The target is the hypervirulence associated protein TUDOR domain-containing protein from Cheoctovirus, possibly a single domain of it: MSKFKVGDTVIVEASYNESRWGGRKSWEDKVARVGRKYLYLHGDGRKAFDVETGVQKTEYSGSARTVWTPEDWRASQHRKAVAEAIP

The starting binder is a 126-residue nanobody: QVQLVESGGGLVQAGGSLRLSCAASGRTLSDYTVGWFRQAPGKEREIVGAIRFSTGVAYYADSVRGRVTISRDYAQNTVYLQMNSLKPEDTAVYYCAAVEYVGHAIRIGPGQYDYWGQGTQVTVSS

Structure prediction before any mutation:
Amino acid sequence: MSKFKVGDTVIVEASYNESRWGGRKSWEDKVARVGRKYLYLHGDGRKAFDVETGVQKTEYSGSARTVWTPEDWRASQHRKAVAEAIP
Amino acid sequence: QVQLVESGGGLVQAGGSLRLSCAASGRTLSDYTVGWFRQAPGKEREIVGAIRFSTGVAYYADSVRGRVTISRDYAQNTVYLQMNSLKPEDTAVYYCAAVEYVGHAIRIGPGQYDYWGQGTQVTVSS
Repeated sequence: MSKFKVGDTVIVEASYNESRWGGRKSWEDKVARVGRKYLYLHGDGRKAFDVETGVQKTEYSGSARTVWTPEDWRASQHRKAVAEAIP
Repeated sequence: QVQLVESGGGLVQAGGSLRLSCAASGRTLSDYTVGWFRQAPGKEREIVGAIRFSTGVAYYADSVRGRVTISRDYAQNTVYLQMNSLKPEDTAVYYCAAVEYVGHAIRIGPGQYDYWGQGTQVTVSS
């Protein structure tokens, strides 16, 4: 069902808007609560993340953060690094 | 390597409906997330929604939630964007894009997608 369980360490990827302004690109947080559709993190328990997509529920997608398992984050960063290698 | 071609754009009256298609060749989309993006003149490219092809799990931007549906056809290697209750503010060039997915997260940033179609114009008249 959900890849996320209460107490899990996750990587939070900054939103598009946050990353454009030179702030942190990603950071660690822990899962505080897991509901049927949304999970919530200890760092800011007001922000809801869709358990199926990892995407934060927001009115504007440019403000949406994304949560990743550490394994998936590492794999996605390796994939990105390979794609950006010299042609 | 994946090639993507959008179709189905055109002129439509406000309140109307339109279905866009994104046909892929070169590889099956089974390992990909396909995103629909749009860009109005003078604005940044923004996500409309995305679908993980293999599972059908979809993300929709809040600005279009309830008015759009993304679906896929395995046999045709095609993703669709059904748009209903169209508004003049939906006027934009619509692009489909694809990225090989890792894990459960759906990527929503345009810079995270590797393959892009050429775009199809949607114009909603009042």

Residues are numbered sequentially along each chain, without an antibody numbering scheme. All structures and binding changes here come from computation, and none has been checked by experiment.

The site combines strands, loops and helices. The binder's CDR3 meets target E13 and W68 on the strands, K3, T53 and V55 in loops, and A75, S76 and R79 on a helix. CDR2 lies against target E52 and V55, while framework E44 forms a salt bridge with target R20. Each mutant is compared with the parent sequence, meaning the best design so far.

What does G103->D do in CDR3, where the glycine just grazes target D72? The mutant comes out behind in the prediction, with no reliable binding pose. A second carboxylate near target D72 may be repelled, or the loop may need glycine's flexibility.

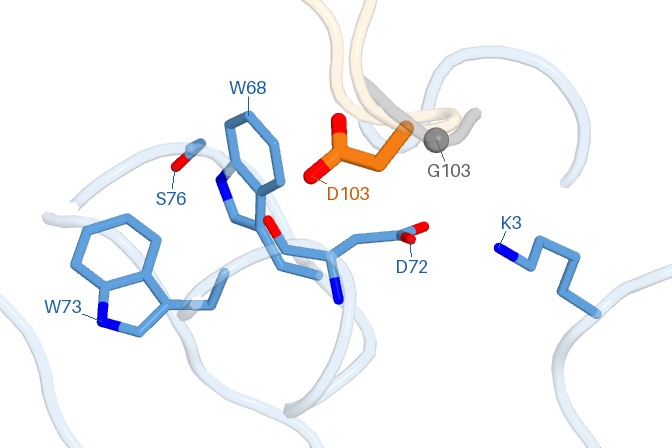
G103->D laid onto the parent's pose near target W68, D72 and S76, with the old side chain gray, the new one orange and target residues blue. These views use one predicted model apiece and draw its polar contacts as dashes; the discussion ignores those that don't recur across predictions.

How do V57->S, A58->T and A105->H fare together? V57 in CDR2 rests against target E52, A58 brushes target T53, and A105 in CDR3 sits on target W68. The combination underperforms in silico. Its placement is uncertain, and no single mutation can be blamed.

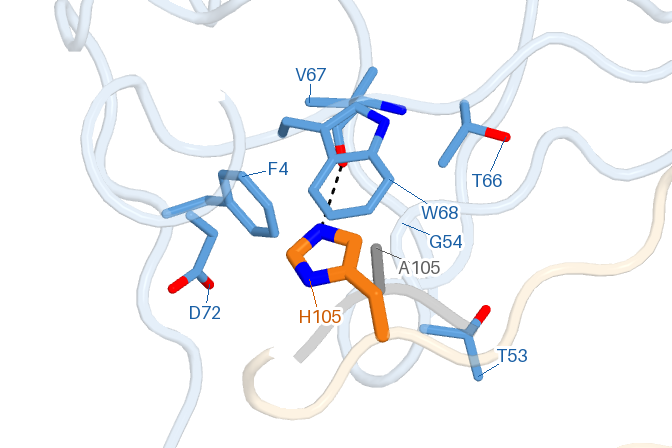
A105->H among target G54, T66, V67 and W68.

What about V57->K alone, putting a positive charge where valine touches target E52? It is predicted to destabilize the complex. No dependable pose emerges, so there is no evidence of a salt bridge. A compact, branched side chain may fit here better than a long, flexible one.

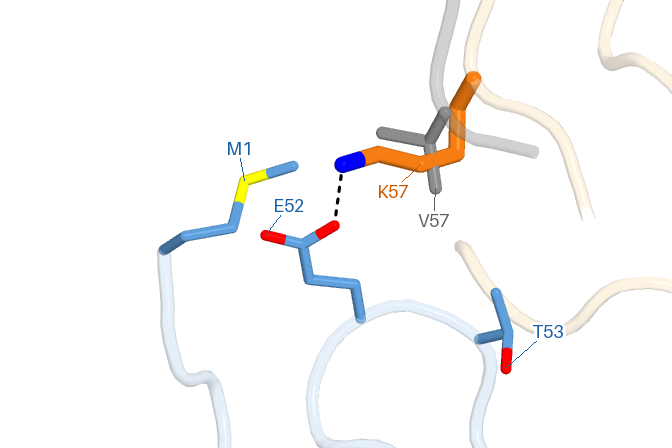
V57->K beside target M1, E52 and T53.

What happens with G109->N, at a CDR3 position that has no lasting target contact? This mutant comes out ahead in the prediction and becomes the parent sequence. N109 lightly touches target Y16, and binder E44 gains a hydrogen bond to the same tyrosine. The neutral amide may help settle Y16 against the nanobody.

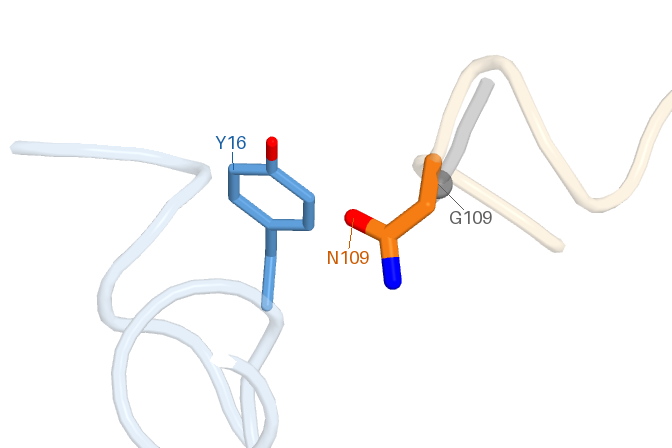
G109->N next to target Y16.

How does the binder respond to Y59->R, E100->F and I108->D? Y59 in CDR2 and I108 in CDR3 both lean on target V55, while E100 pairs with target R79. The mutant falls far behind in the prediction and has no trustworthy pose. Two charges around a hydrophobic valine are a plausible cause, though the lost acid at 100 could contribute.

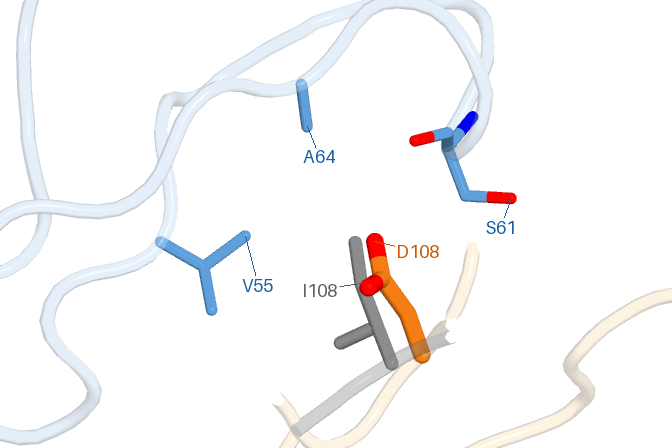
I108->D laid onto the parent's pose, with target V55, S61 and A64.

Does Y101->H matter, given that this CDR3 tyrosine makes no steady contact with the target? It outperforms the parent sequence in silico and is carried forward. H101 only skims target R79, but binder D62 gains a salt bridge with target K57, and binder H104 now reaches target F4. The benefit may be indirect, through a shift in how the loop sits.

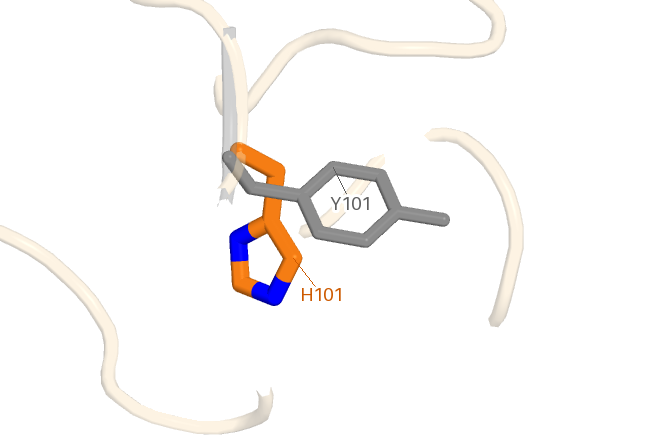
Y101->H, with no target residue near enough to draw.

What follows from H104->G with A105->T? H104 lies against target K3, F4 and T53, and A105 against target W68. The pair is predicted to destabilize the complex greatly. Without a credible pose, the contacts cannot explain why, and the two effects cannot be separated.

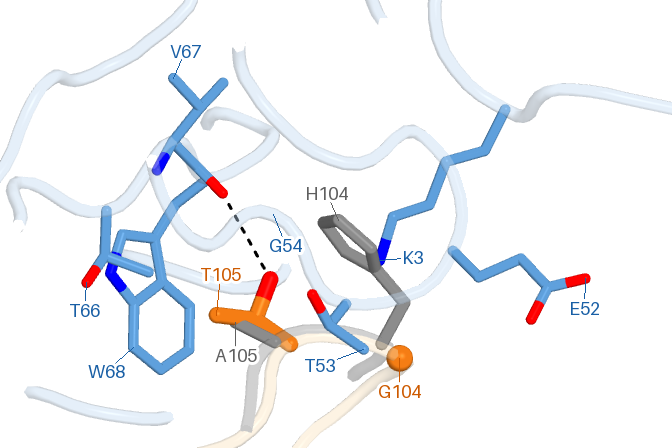
H104->G and A105->T near target K3, T53, T66 and W68.

What if V102->L, H104->A and R107->H are combined? V102 nestles against target A75, S76 and R79, and H104 covers target K3, F4 and T53. R107 lies on target W68 and forms a salt bridge with target E13. The mutant underperforms badly in silico, and its docking is unresolved. Histidine is shorter than arginine and mostly neutral, so losing that bridge is one possible cause.

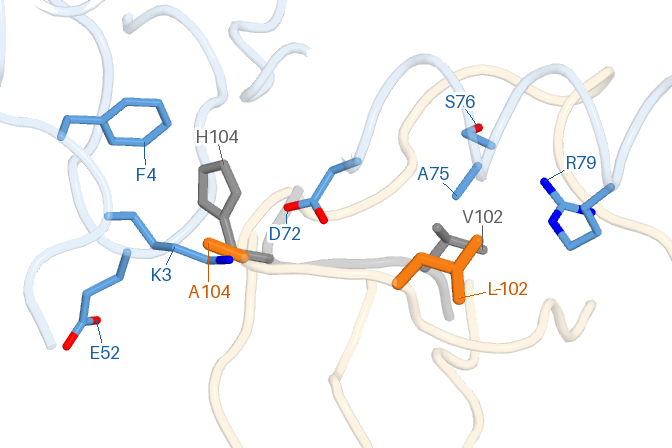
H104->A and V102->L with target K3, F4, A75, S76 and R79.

Is Y59->L, one hydrophobic side chain for another against target V55, a meaningful change? It comes out far behind in the prediction, leaving no well-defined complex. Hydrophobicity alone seems insufficient, and the tyrosine's broad ring or its hydroxyl probably matters.

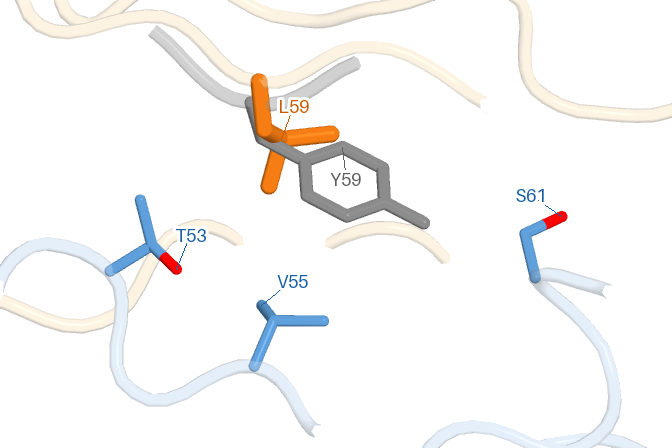
Y59->L near target T53, V55 and S61.

What does E100->P do, when the glutamate both lies along target R79 and pairs with its charge? The prediction is essentially level, and the parent sequence stays. P100 makes glancing contact with target R79 and A83, and the bridge from binder D62 to target K57 also disappears. These salt bridges may add little overall, or proline's rigidity may offset their loss.

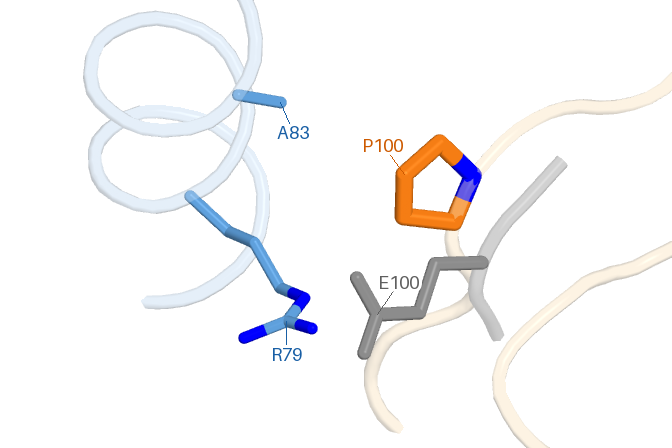
E100->P beside target R79 and A83.

How about V57->G, at the contact with target E52, together with A105->L, at the contact with target W68? A large destabilization of the complex is predicted, and no convincing pose is found. Glycine removes a packing side chain and leucine may crowd its neighbours, so either could be responsible.

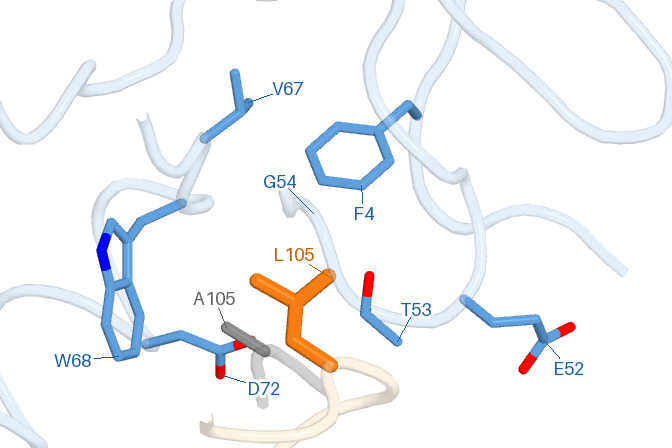
A105->L among target T53, G54, V67 and W68.

What comes of R107->Y, replacing the arginine that pairs with target E13 and lies on target W68? The mutant underperforms in silico. Tyrosine keeps the W68 contact but cannot form the salt bridge. Target R79 switches partners from binder E100 to D114, and binder H104 gains a hydrogen bond to target K3. These gains apparently do not make up for the missing charge pair.

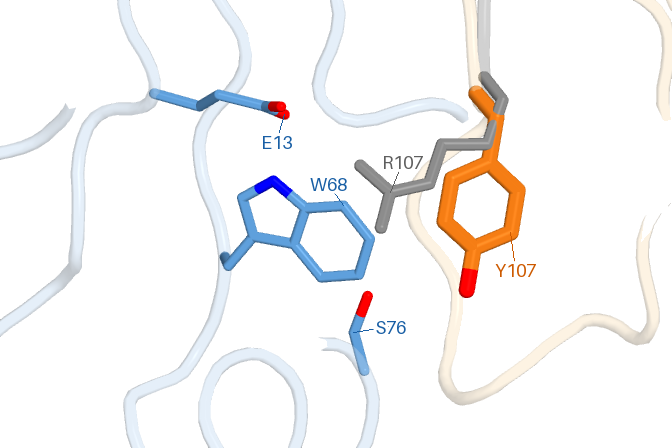
R107->Y with target E13, W68 and S76.

And Y59->I with R107->K, changing the ring on target V55 and the arginine at target E13 and W68? This pair lands far behind in the prediction, with no settled pose. Lysine keeps the charge but lacks arginine's flat guanidinium group. Still, the earlier leucine result suggests that losing Y59 could be enough.

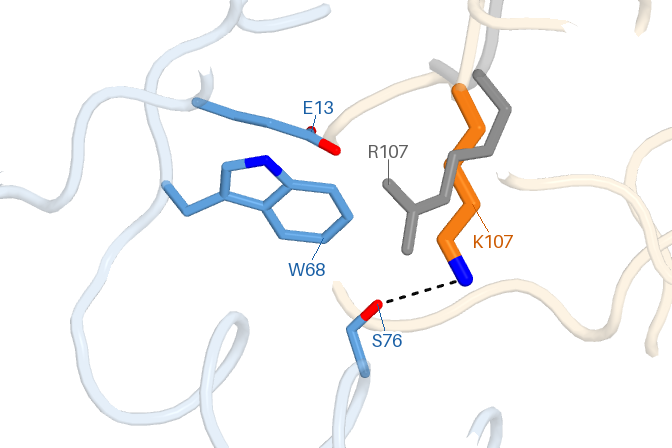
R107->K with target E13, W68 and S76.

Where do Y59->A, E100->M and H104->Y lead? The old residues touch target V55, target R79 and the target's K3, F4 and T53 patch, respectively. The mutant underperforms by a wide margin in silico and cannot be placed reliably. Removing the Y59 ring is again a suspect, though it is not isolated here.

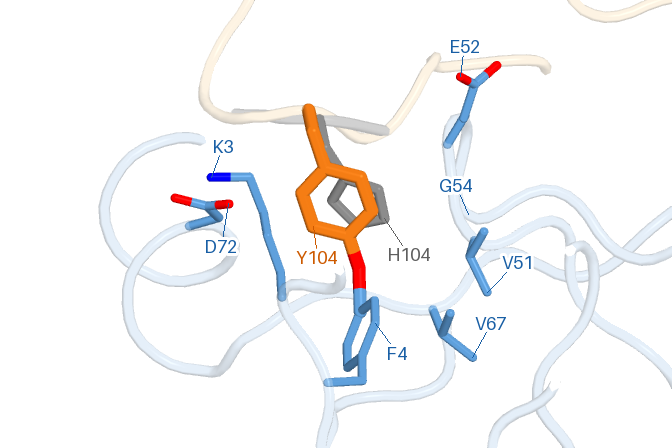
H104->Y near target K3, F4, E52 and D72.

What does H104->G do when paired with Q112->N? The histidine lies on target K3, F4 and T53, and the glutamine hydrogen-bonds to target E13. The pair is predicted to stabilize the complex, and both mutations join the parent sequence. The G104 backbone hydrogen-bonds to target D72, and binder A105 adds contacts with target G54 and T66, while N112 has no persistent contact. Target K57 loses both its bridge to binder D62 and its unfavorable closeness to binder R65. Glycine may let the loop sit closer, but neither mutation can take the credit alone.

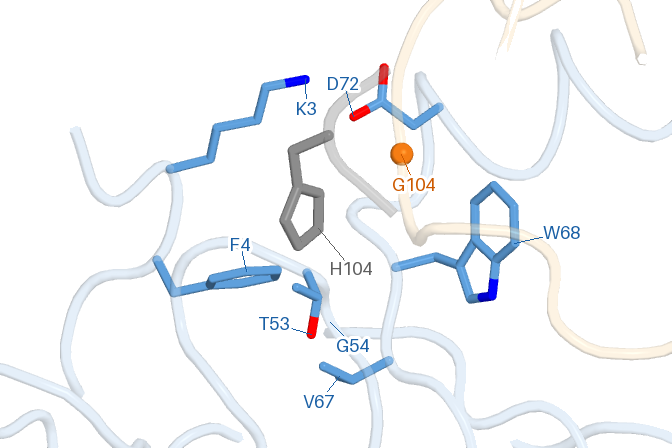
H104->G with target K3, F4, T53 and D72.

What is the effect of N109->D, now that the asparagine rests against target Y16? The mutant drops far behind in the prediction and yields no reliable pose. The two side chains are almost the same size, so the likely problem is the added negative charge or the loss of the amide's hydrogen-bond donor.

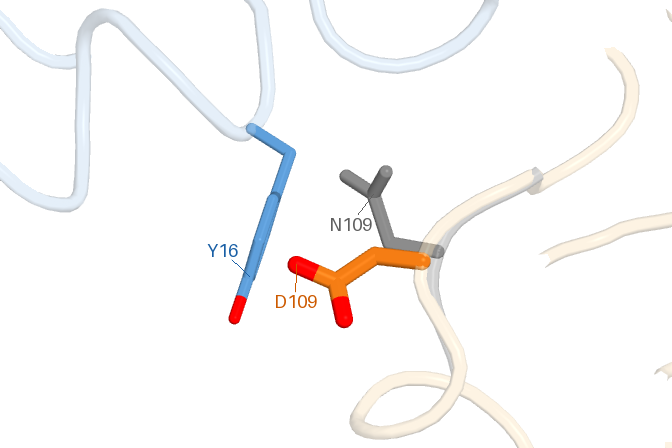
N109->D laid onto the parent's pose, beside target Y16.

How do E100->P, A105->T and D114->V behave together? E100 pairs with target R79, A105 touches target G54, T66 and W68, and D114 in CDR3 has no consistent partner. The mutant outperforms in silico and becomes the parent sequence. P100 lies against target R79 and A83, and V114 against target A83 and E84. T105 keeps alanine's contacts and adds a hydrogen bond to the backbone of target V67.

Elsewhere, the binder's V102 backbone bonds to target S76, its R107 moves a hydrogen bond from target S76 to Q77, and its I108 reaches target A64, while G104 loses its bond to target D72. Broader nonpolar packing on the helix may explain the gain. Context seems to matter, since E100->P was neutral alone, and G104 with T105 fared very poorly in an earlier background.

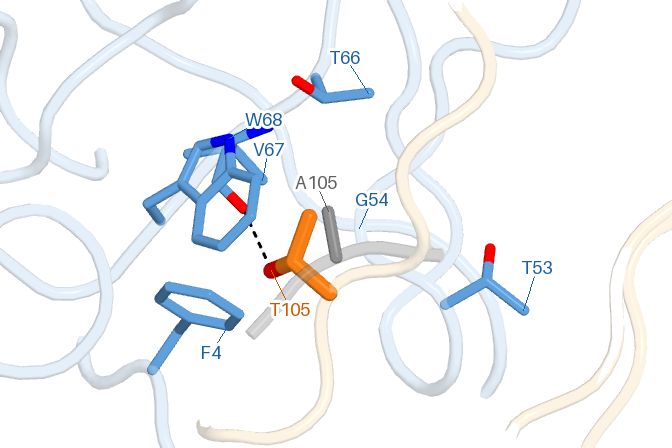
A105->T among target G54, T66, V67 and W68.

What happens with V99->E and V114->G, where the two CDR3 valines meet target K80 and target A83 and E84, respectively? The mutant is predicted to destabilize the complex severely. Neither new residue holds a contact, so E99 does not pair with target K80. Binder P100 slips off target A83, and binder V102 loses its bond to target S76. Despite a few new contacts elsewhere, the loop appears to lose much of its hold on the helix.

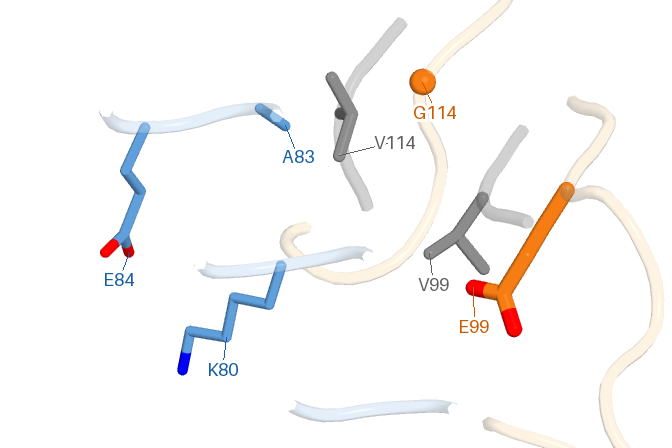
V114->G and V99->E facing target K80, A83 and E84.

What does R107->E do, reversing the charge of a residue that pairs with target E13, lies on target W68 and bonds to target Q77? It comes out far behind in the prediction. E107 finds a salt bridge with target K80 but sits close to the like-charged target E13, and binder P100, V102 and V114 each lose a helix contact. Repulsion and lost packing probably outweigh the new bridge.

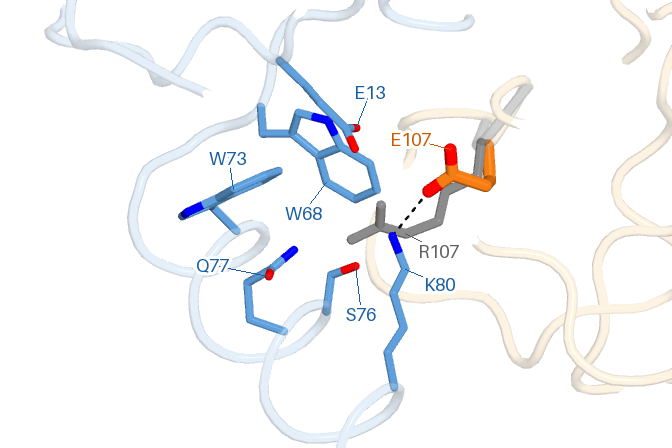
R107->E with target E13, W68, Q77 and K80.

The best design carries E100->P, Y101->H, H104->G, A105->T, G109->N, Q112->N and D114->V, all in CDR3. It comes out far ahead of the start in the prediction, with a confidently modelled interface: QVQLVESGGGLVQAGGSLRLSCAASGRTLSDYTVGWFRQAPGKEREIVGAIRFSTGVAYYADSVRGRVTISRDYAQNTVYLQMNSLKPEDTAVYYCAAVPHVGGTIRINPGNYVYWGQGTQVTVSS

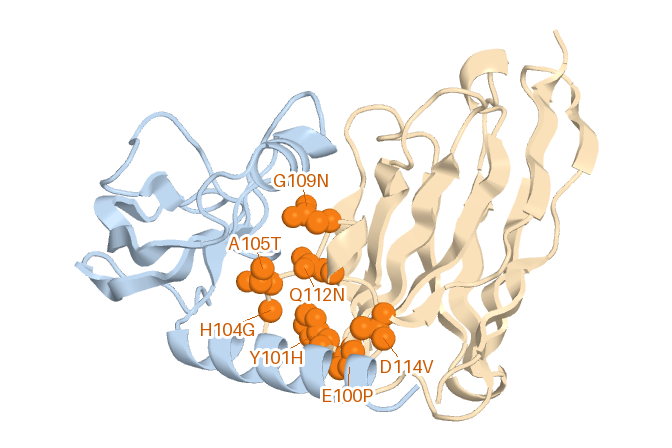
The final complex, with the target pale blue, the binder pale orange and the changed side chains as orange spheres.

The predictions favor an interface carried mainly by CDR3. Arginine at binder 107 serves target E13, W68 and Q77 at once. Compact nonpolar residues at binder 99, 100, 102 and 114 line the target helix from D72 to E84. Glycine at 104, threonine at 105 and asparagine at 112 are favored in combination, with T105 bonding to the target's V67 backbone and N112, in the final model, to target E13. Binder I106 adds a backbone hydrogen bond with target T53.

Around that core, the predictions favor tyrosine at binder 59 with isoleucine at 108 over target V55, valine at 57 against target E52, and histidine at 101. A neutral amide at 109 bonds to the target backbone at A14 and Y16, while framework E44 engages target Y16 and R20. They disfavor acids at binder 103, 107 and 109, lysine at 57, loss of the ring at 59, and removing the valines at 99 and 114 together. On this target, a nearby opposite charge appears to be a poor reason to give up good packing.